# Replacing residues in a minibinder against a DUF4440 protein

The binder covers a mixed surface on its target, a DUF4440 domain-containing protein from Xanthomonadales. One part consists of strands and a turn rich in alanine, glycine and phenylalanine. Beside it, a helix and nearby loops present acidic and basic side chains.

Target sequence: MKPGLPLAVLLFATGLAHARDAAQDRRELLRAEAVLCHAFEVGDAATLGKGLTRDFTLTDSRGQVTDRAQNLDEVAKREPSYEMFRNHGQQVRLYGDAAIITGITSIKGHAGGAAFTGDFQYTDTWVRRDGHWVLAASHASRLAK

Starting binder, 63 residues: MTEEERAEEFLRSLRAFMKILRQIFGPLPNPDEMSPEERQEYEEMMRSFREAVEERAREARRE

Backbone model:
């Protein structure tokens, strides 16, 4: 008795389904990231908090680590305040329910009333929790000019 | 606004300014090692902070 489908057809079909799942994950990740960038721009700590893991950490250009509560408090107080918080040049790497995004964050805003701009190279680690992508860790270094 | 509240606002502003300054220019910025464009940005940010502190002081005197 011959099989109903040749092995090559079955492997091709599973490859197409896997590729479609990856494309959907990339779109969802970039959408989730854009939501967090906007939350920083407008000082929406509630929205930002929904996008972070409970044990979230951010590591800055000097290796200083801040936790979830510290980052939410800063955003809620809008000090610093942002006029622009934009990620661009993103590359997404998928590892099942984990993902890495690298790219450039460009910022513009005020701190202590002083205007600033800056560009940073970042590496962000995302995890899927309850069907949603949430940010687990962020690391950014200033971009050399 | 009380003197204590004004002091707390100033300290928050100063901490935010210093944090952003260090993230953009590093922990011990040296203008002599900066490119001309980076130095201009640094000096503008420092001047803007001085102006913001002076404006805050003027506002406090009006109250």
């Amino acid at each position: 008795m011959k099989p109903g489908l040749p092995l090559a057809v079955l492997l091709f079909a599973t490859g197409l389904a896997h590729a479609r799942d990856a494309a959907q994950d990339r779109r969802e990740l970039l959408r989730a990231e854009a939501v967090l960038c906007h939350a920083f721009e407008v000082g929406d700590a509630a929205t930002l908090g929904k996008g972070l893991t409970r044990d979230f950490t951010l590591t800055d250009s000097r290796g200083q680590v801040t936790d979830r509560a510290q980052n939410l408090d800063e955003v809620a107080k809008r000090e610093p305040s942002y006029e622009m918080f934009r990620n661009h040049g993103q590359q997404v790497r998928l590892y099942g329910d984990a993902a890495i995004i690298t790219g450039i964050t460009s910022i513009k805003g005020h701190a202590g009333g002083a205007a600033f701009t800056g560009d940073f190279q970042y590496t962000d680690t995302w995890v899927r929790r309850d069907g949603h992508w949430v940010l687990a860790a962020s690391h950014a270094s200033r971009l050399a000019k | 606004m009380t003197e204590e509240e004004r002091a707390e606002e100033f300290l928050r502003s100063l901490r935010a300014f210093m944090k952003i300054l260090r993230q953009i220019f590093g922990p011990l910025p040296n203008p002599d090692e900066m490119s001309p464009e980076e130095r201009q940005e640094y000096e503008e940010m420092m001047r803007s902070f001085r102006e913001a502190v002076e404006e805050r002081a003027r506002e406090a005197r009006r109250e």

Every structure and binding outcome described here is computed rather than measured. Each variant is made from, and compared with, the parent sequence, meaning the best design so far. Replacements are always in the binder and are carried forward only where stated.

## Variant 1

Following F25→Y/F49→M, how does binding compare with that of the parent sequence?

Prediction: It is much worse. In the parent, F25 on helix 1 grazes target R142, while F49 on helix 2 rests against target G112 and A114. The variant has no reliable placement on the target. Either the added hydroxyl or the lost aromatic ring could be responsible.

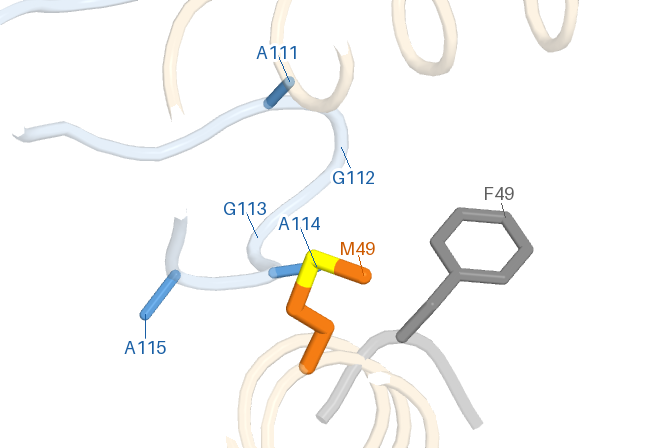
F49→M on the parent's pose near target A111 to A115, with the old side chain gray, the new one orange and target residues blue. Throughout, dashed lines are the polar contacts of just the one model drawn; the text counts only contacts that most of the models share.

## Variant 2

With E38→D/M45→E, does the binder become less sticky toward the target?

Prediction: Yes, far less sticky. Both positions lie on helix 2, where E38 only brushes target R142 and M45 leans on target F116. No dependable binding arrangement emerges afterward. A carboxylate is a poor substitute for methionine beside a phenyl ring, although the shortening at position 38 may also contribute.

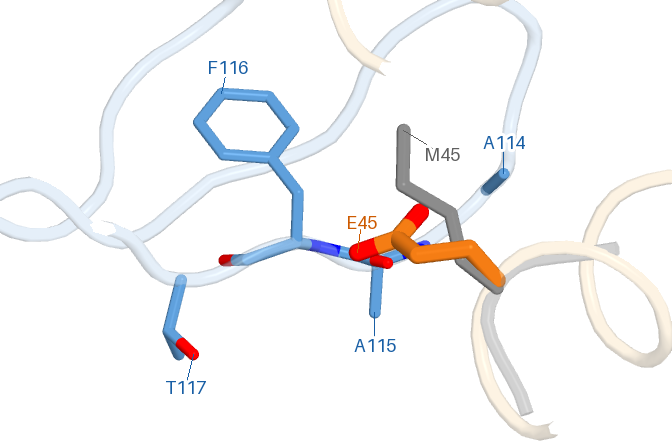
M45→E on the parent's pose near target A114 to T117.

## Variant 3

Does the Q23→M variant hold on to the target more tightly?

Prediction: Seemingly not; its grip stays similar. Q23, on helix 1, touches target D60 and F120, whereas methionine keeps only F120. A more hydrophobic partner for that ring may offset the lost contact with the aspartate. The parent sequence keeps Q23.

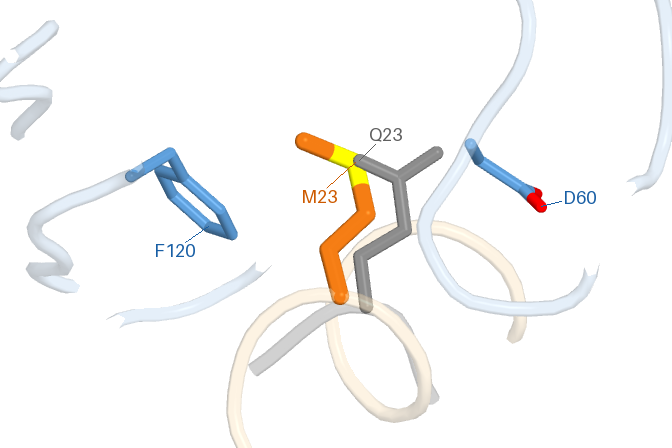
Q23→M with target D60 and F120.

## Variant 4

For R22→E, in which direction, if any, does binding change?

Prediction: Downward; binding deteriorates. R22 on helix 1 sits close to target R62, another positive charge, so reversing it might seem helpful. Yet the glutamate variant cannot be placed with confidence. Simple charge matching does not explain this result.

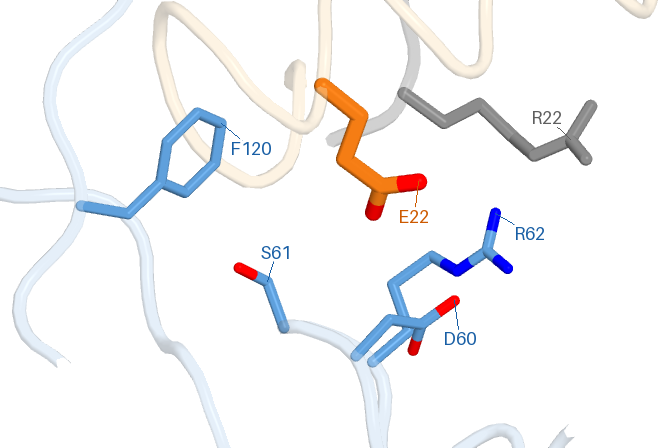
R22→E on the parent's pose near target D60, S61, R62 and F120.

## Variant 5

After A16→R/R22→K, how does the binder compare with the parent sequence?

Prediction: It binds worse. On helix 1, the small A16 lies against target E79, and R22 is near target R62. The variant's position on the target is uncertain. Arginine could be too bulky at position 16 despite its complementary charge, but its effect cannot be separated from the lysine's.

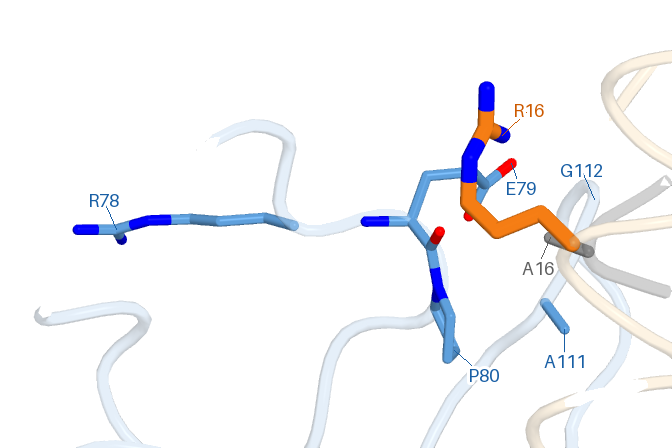
A16→R on the parent's pose near target E79, P80 and A111.

## Variant 6

Does G26→R make the binder less sticky?

Prediction: Yes, much less sticky. G26 lies in the loop after helix 1, at the edge of contact with target R142. With arginine there, no convincing complex forms. Repulsion from R142 is one possible cause, and the loss of glycine's backbone freedom is another.

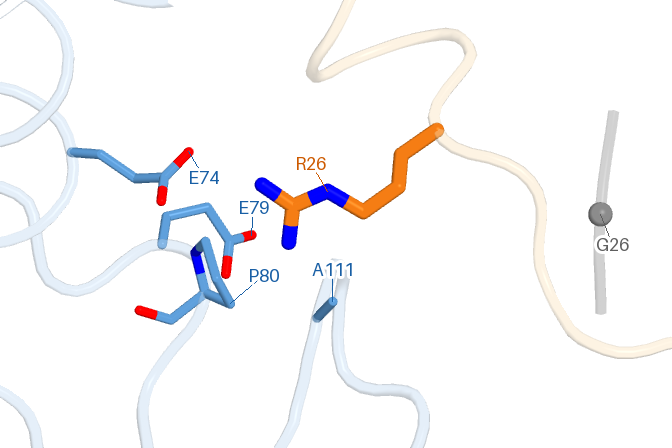
G26→R on the parent's pose, with target E74, E79, P80 and A111.

## Variant 7

Does G26→D give the binder a tighter hold?

Prediction: Seemingly not; its grip loosens. Aspartate could in principle pair with target R142, which the glycine only skims, but this variant also lacks a reliable placement. Both charges do harm, aspartate less severely, which suggests that the loop depends on glycine's small size or unusual backbone angles.

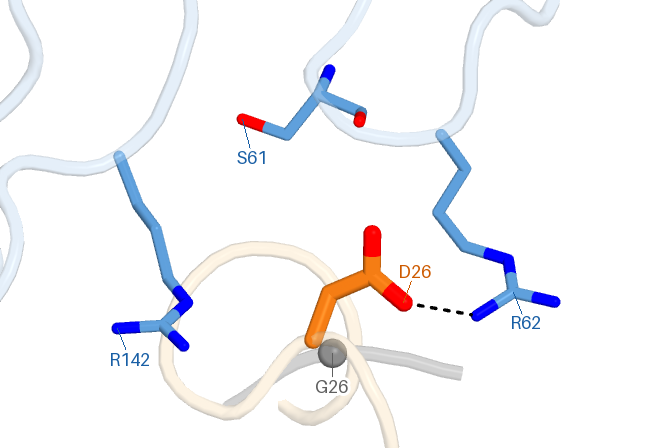
G26→D with target S61, R62 and R142.

## Variant 8

Which way, if either, does binding move with S48→G?

Prediction: Upward; binding improves greatly. S48 on helix 2 contacts target A114 and hydrogen-bonds to the backbone of target A115. Glycine gives up that bond and only lightly touches target G113 and A114. These contacts alone do not explain the gain, though removing the side chain may let the helix settle more comfortably against the target's turn. G48 joins the parent sequence.

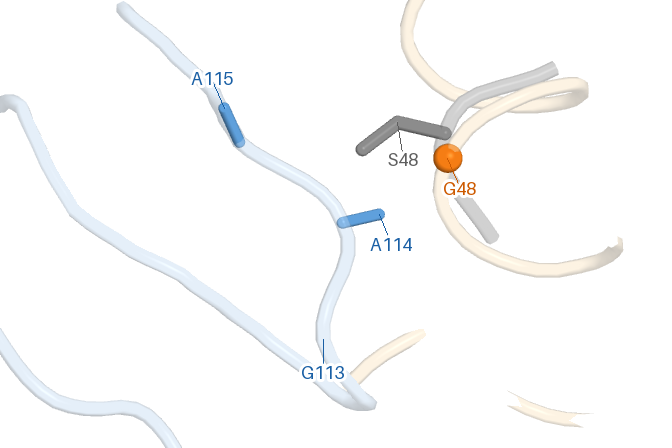
S48→G with target G113, A114 and A115.

## Variant 9

Following A52→V, how does binding compare with the parent's?

Prediction: It is worse. A52 on helix 2 sits against target G113, and so does valine, whose extra bulk finds no new partner. Its branched side chain may crowd the target's backbone, and it generally suits a helix less well than alanine does.

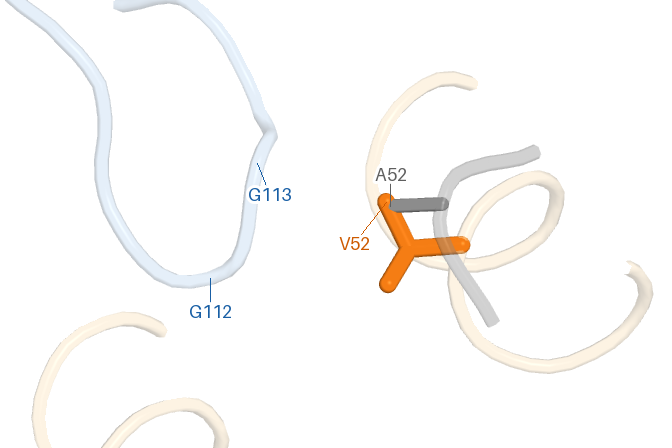
A52→V with target G112 and G113.

## Variant 10

With R12→W/A16→S, does the binder lose stickiness?

Prediction: No, it becomes stickier. On helix 1, R12 touches target K77 and E79. Tryptophan keeps both, reaches target E74 and hydrogen-bonds to the backbone of E79, while removing a positive charge near K77. Serine preserves alanine's contact with E79 and adds a hydrogen bond to it. Either replacement or both could supply the gain, and both are carried forward.

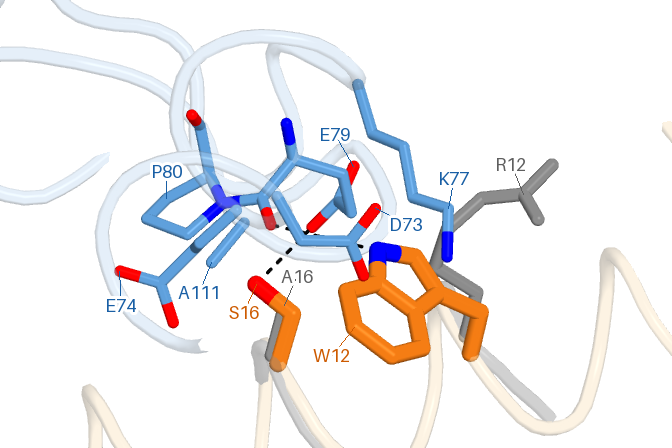
R12→W/A16→S with target E74, K77, E79 and their neighbours.

## Variant 11

Does the S16→D variant grip the target more tightly?

Prediction: Seemingly not; its grip loosens sharply. Binder S16 hydrogen-bonds to target E79, and the aspartate variant has no well-defined bound position. The likely reason is that a hydrogen-bond donor has become a negative charge facing another negative charge.

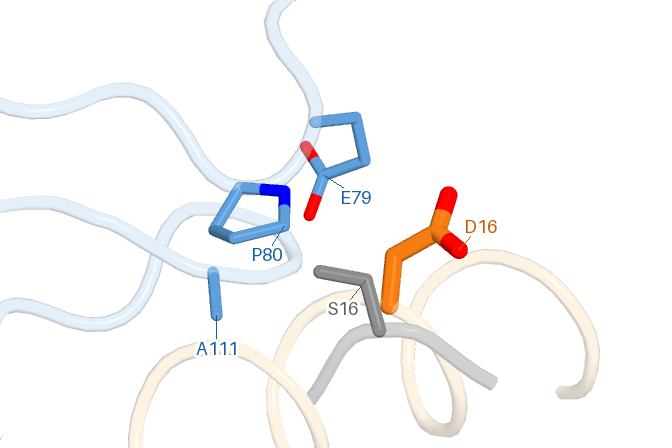
S16→D on the parent's pose near target E79, P80 and A111.

## Variant 12

For F17→Q, what is the direction of any change in binding?

Prediction: Steeply downward. F17 on helix 1 rests on target A114, and with glutamine the binder cannot be reliably located on the target. A polar amide probably cannot replace the ring's nonpolar contact, and the ring may also support the binder's own fold.

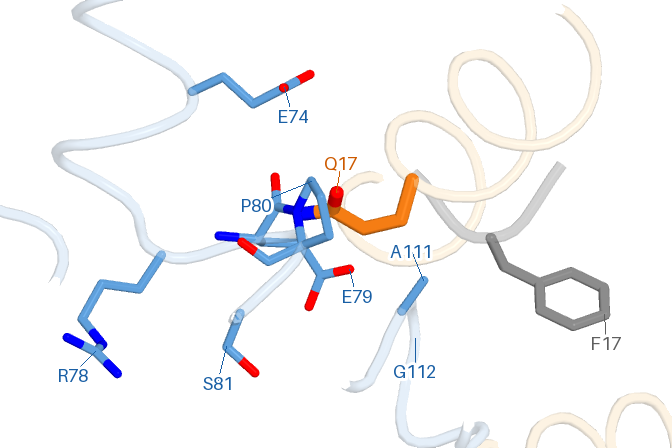
F17→Q on the parent's pose near target E79, P80, A111 and G112.

## Variant 13

After F17→Y/A52→Y, how does the binder compare with the parent sequence?

Prediction: It binds far worse. Binder F17 and A52 meet target A114 and G113, respectively, and the variant yields no trustworthy contacts. One tyrosine adds a hydroxyl to a nonpolar contact, while the other puts a large ring where even valine is unfavorable. Either could account for the loss.

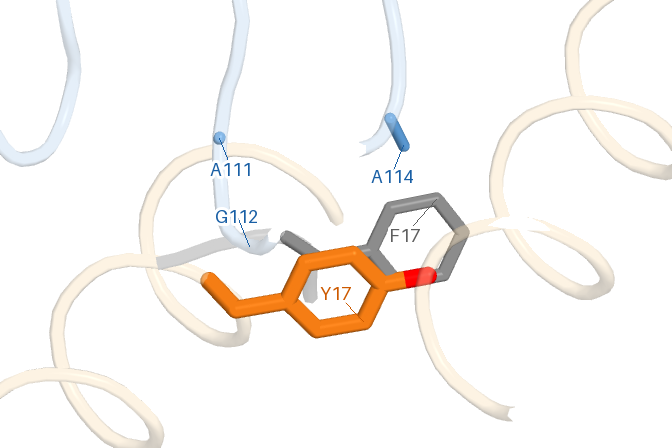
F17→Y with target A111, G112 and A114.

## Variant 14

Is the binder less sticky with S16→K?

Prediction: Yes, far less sticky. Lysine might be expected to turn serine's hydrogen bond with target E79 into a salt bridge, but no settled complex emerges. Together with the aspartate and arginine variants, this suggests that position 16 needs a small, uncharged side chain.

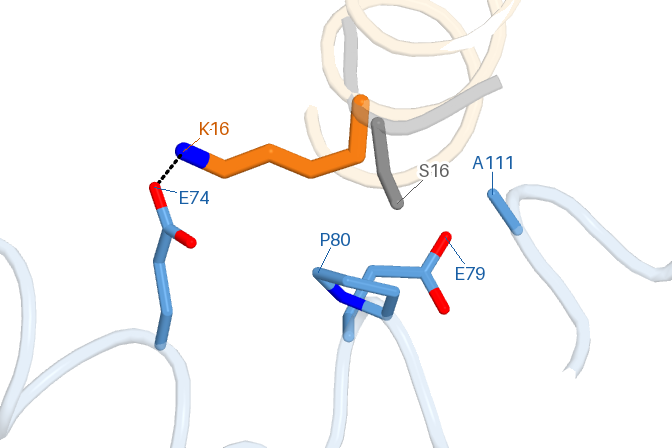
S16→K with target E74, E79, P80 and A111.

## Variant 15

Does F17→Q/R22→K tighten the binder's hold?

Prediction: Seemingly not; its grip weakens greatly. In the parent, F17 contacts target A114, and R22 now only grazes target R62. The variant's placement is unresolved. F17→Q alone causes a large loss, so this pair says little about lysine at position 22.

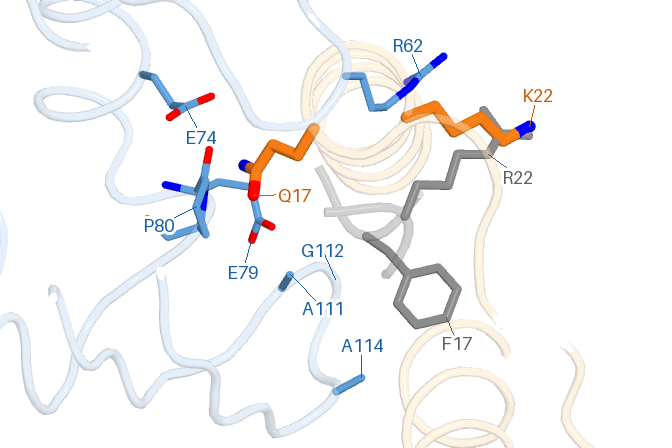
F17→Q/R22→K on the parent's pose near target R62, E79, A111 and A114.

## Variant 16

In which direction, if any, does I24→G shift binding?

Prediction: Downward, by a large margin. I24, late in helix 1, presses against target F116, and the glycine variant finds no dependable seat. Removing the side chain probably sacrifices a hydrophobic contact, and glycine may also loosen the helix.

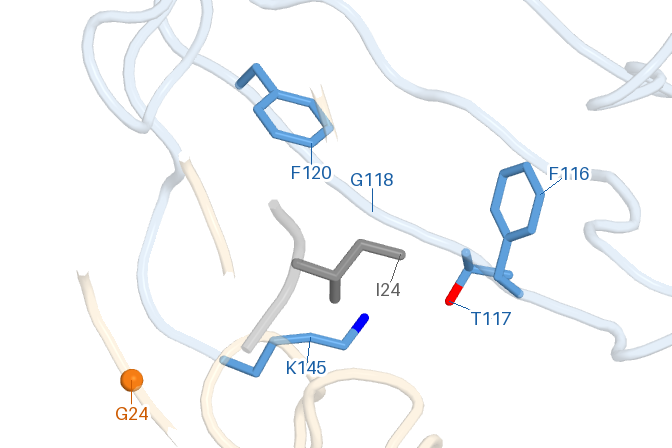
I24→G on the parent's pose near target F116, G118 and F120.

## Variant 17

Following E38→R, how does binding compare with the parent's?

Prediction: It is better. Neither side chain at this helix 2 position makes a lasting contact with the target. Elsewhere, binder K19 and Q23 gain contacts with target R62, while binder E41 loses its contact and salt bridge with target K145. The benefit seems indirect, perhaps arising from a small shift in how the binder sits. R38 joins the parent sequence.

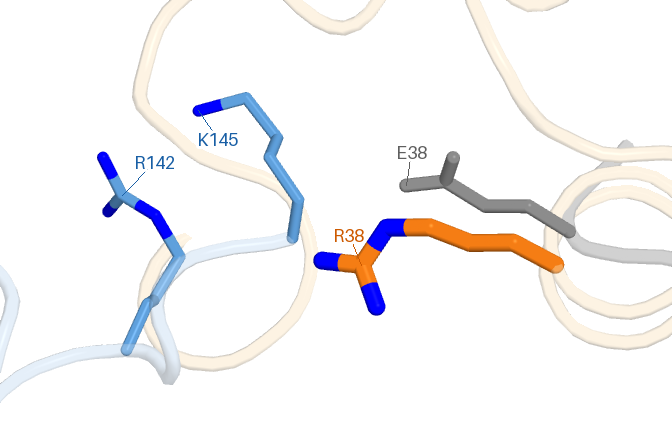
E38→R with target R142 and K145.

## Variant 18

With A52→S, does the binder become less sticky?

Prediction: No, it is about equally sticky. Serine keeps alanine's contact with target G113 and adds a hydrogen bond to the backbone of target G112. That bond may only repay the cost of taking the hydroxyl out of water. The parent sequence keeps A52.

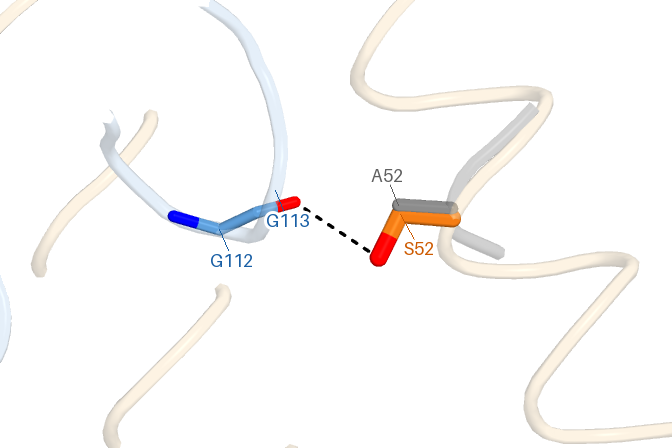
A52→S with target G112 and G113.

## Variant 19

Does the Q23→M/M45→F variant hold on more tightly?

Prediction: Seemingly not; its grip loosens. Binder Q23 now touches target D60, R62 and F120, with a hydrogen bond to D60 and a backbone hydrogen bond to target S61. Methionine loses the D60 bond and the R62 contact but keeps the rest. At position 45, phenylalanine retains target F116 and adds target A114.

Elsewhere, binder K19 loses target R62, while target R142 gains a hydrogen bond with the backbone of binder I24 and lies near the like charge of binder R38. Lost contacts and repulsion may outweigh the gains. Q23→M is neutral in an earlier parent that lacks the D60 bond, so the loss cannot be assigned to M45→F alone.

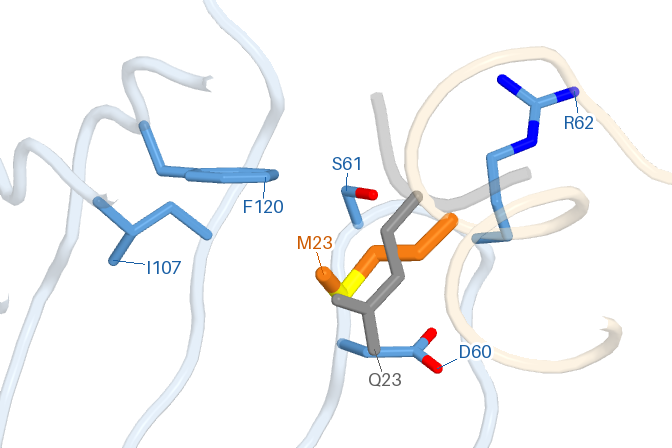
Q23→M with target D60, S61, R62, I107 and F120.

## The final design

The best design is variant 17, which carries R12→W/A16→S/E38→R/S48→G. It has a confidently modelled interface and is predicted to bind far better than the starting binder.

Final sequence: MTEEERAEEFLWSLRSFMKILRQIFGPLPNPDEMSPERRQEYEEMMRGFREAVEERAREARRE

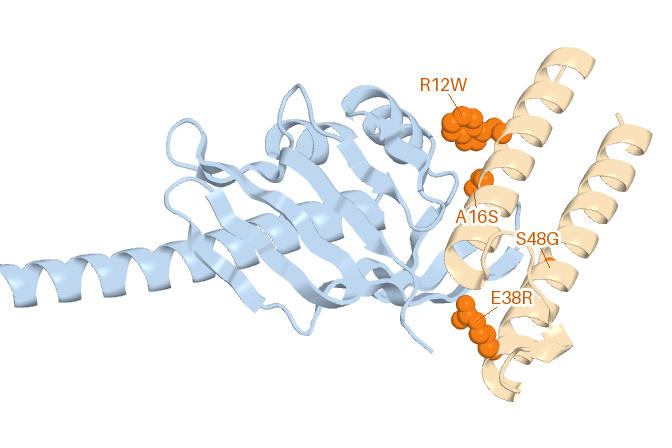
The final complex, with the target pale blue, the binder pale orange and the side chains that differ from the start as orange spheres.

## What this target wants from a binder

Along the target's charged patch, the predictions favor binder W12 and S16 together, both hydrogen-bonded to target E79. Binder R15 and K19 form salt bridges with target E74, though neither is tested by replacement. Binder Q23 links target D60, R62 and F120, and arginine is preferred to glutamate at position 22.

Across the target's nonpolar strands, the predictions favor hydrophobic side chains, most clearly binder F17 against target A114 and binder I24 against target F116. Binder I20, M45 and F49 complete that surface, with less direct evidence. Facing the target's G112 and G113, small residues fare best: glycine at binder position 48, and alanine or serine at 52. At the margins, the predictions favor glycine at 26 and arginine at 38.

They disfavor charged residues at binder positions 16 and 26, glutamine at 17, loss of the side chain at 24 and added bulk at 52. An opposite charge nearby or an extra hydrogen bond is not enough by itself to improve predicted binding to this surface.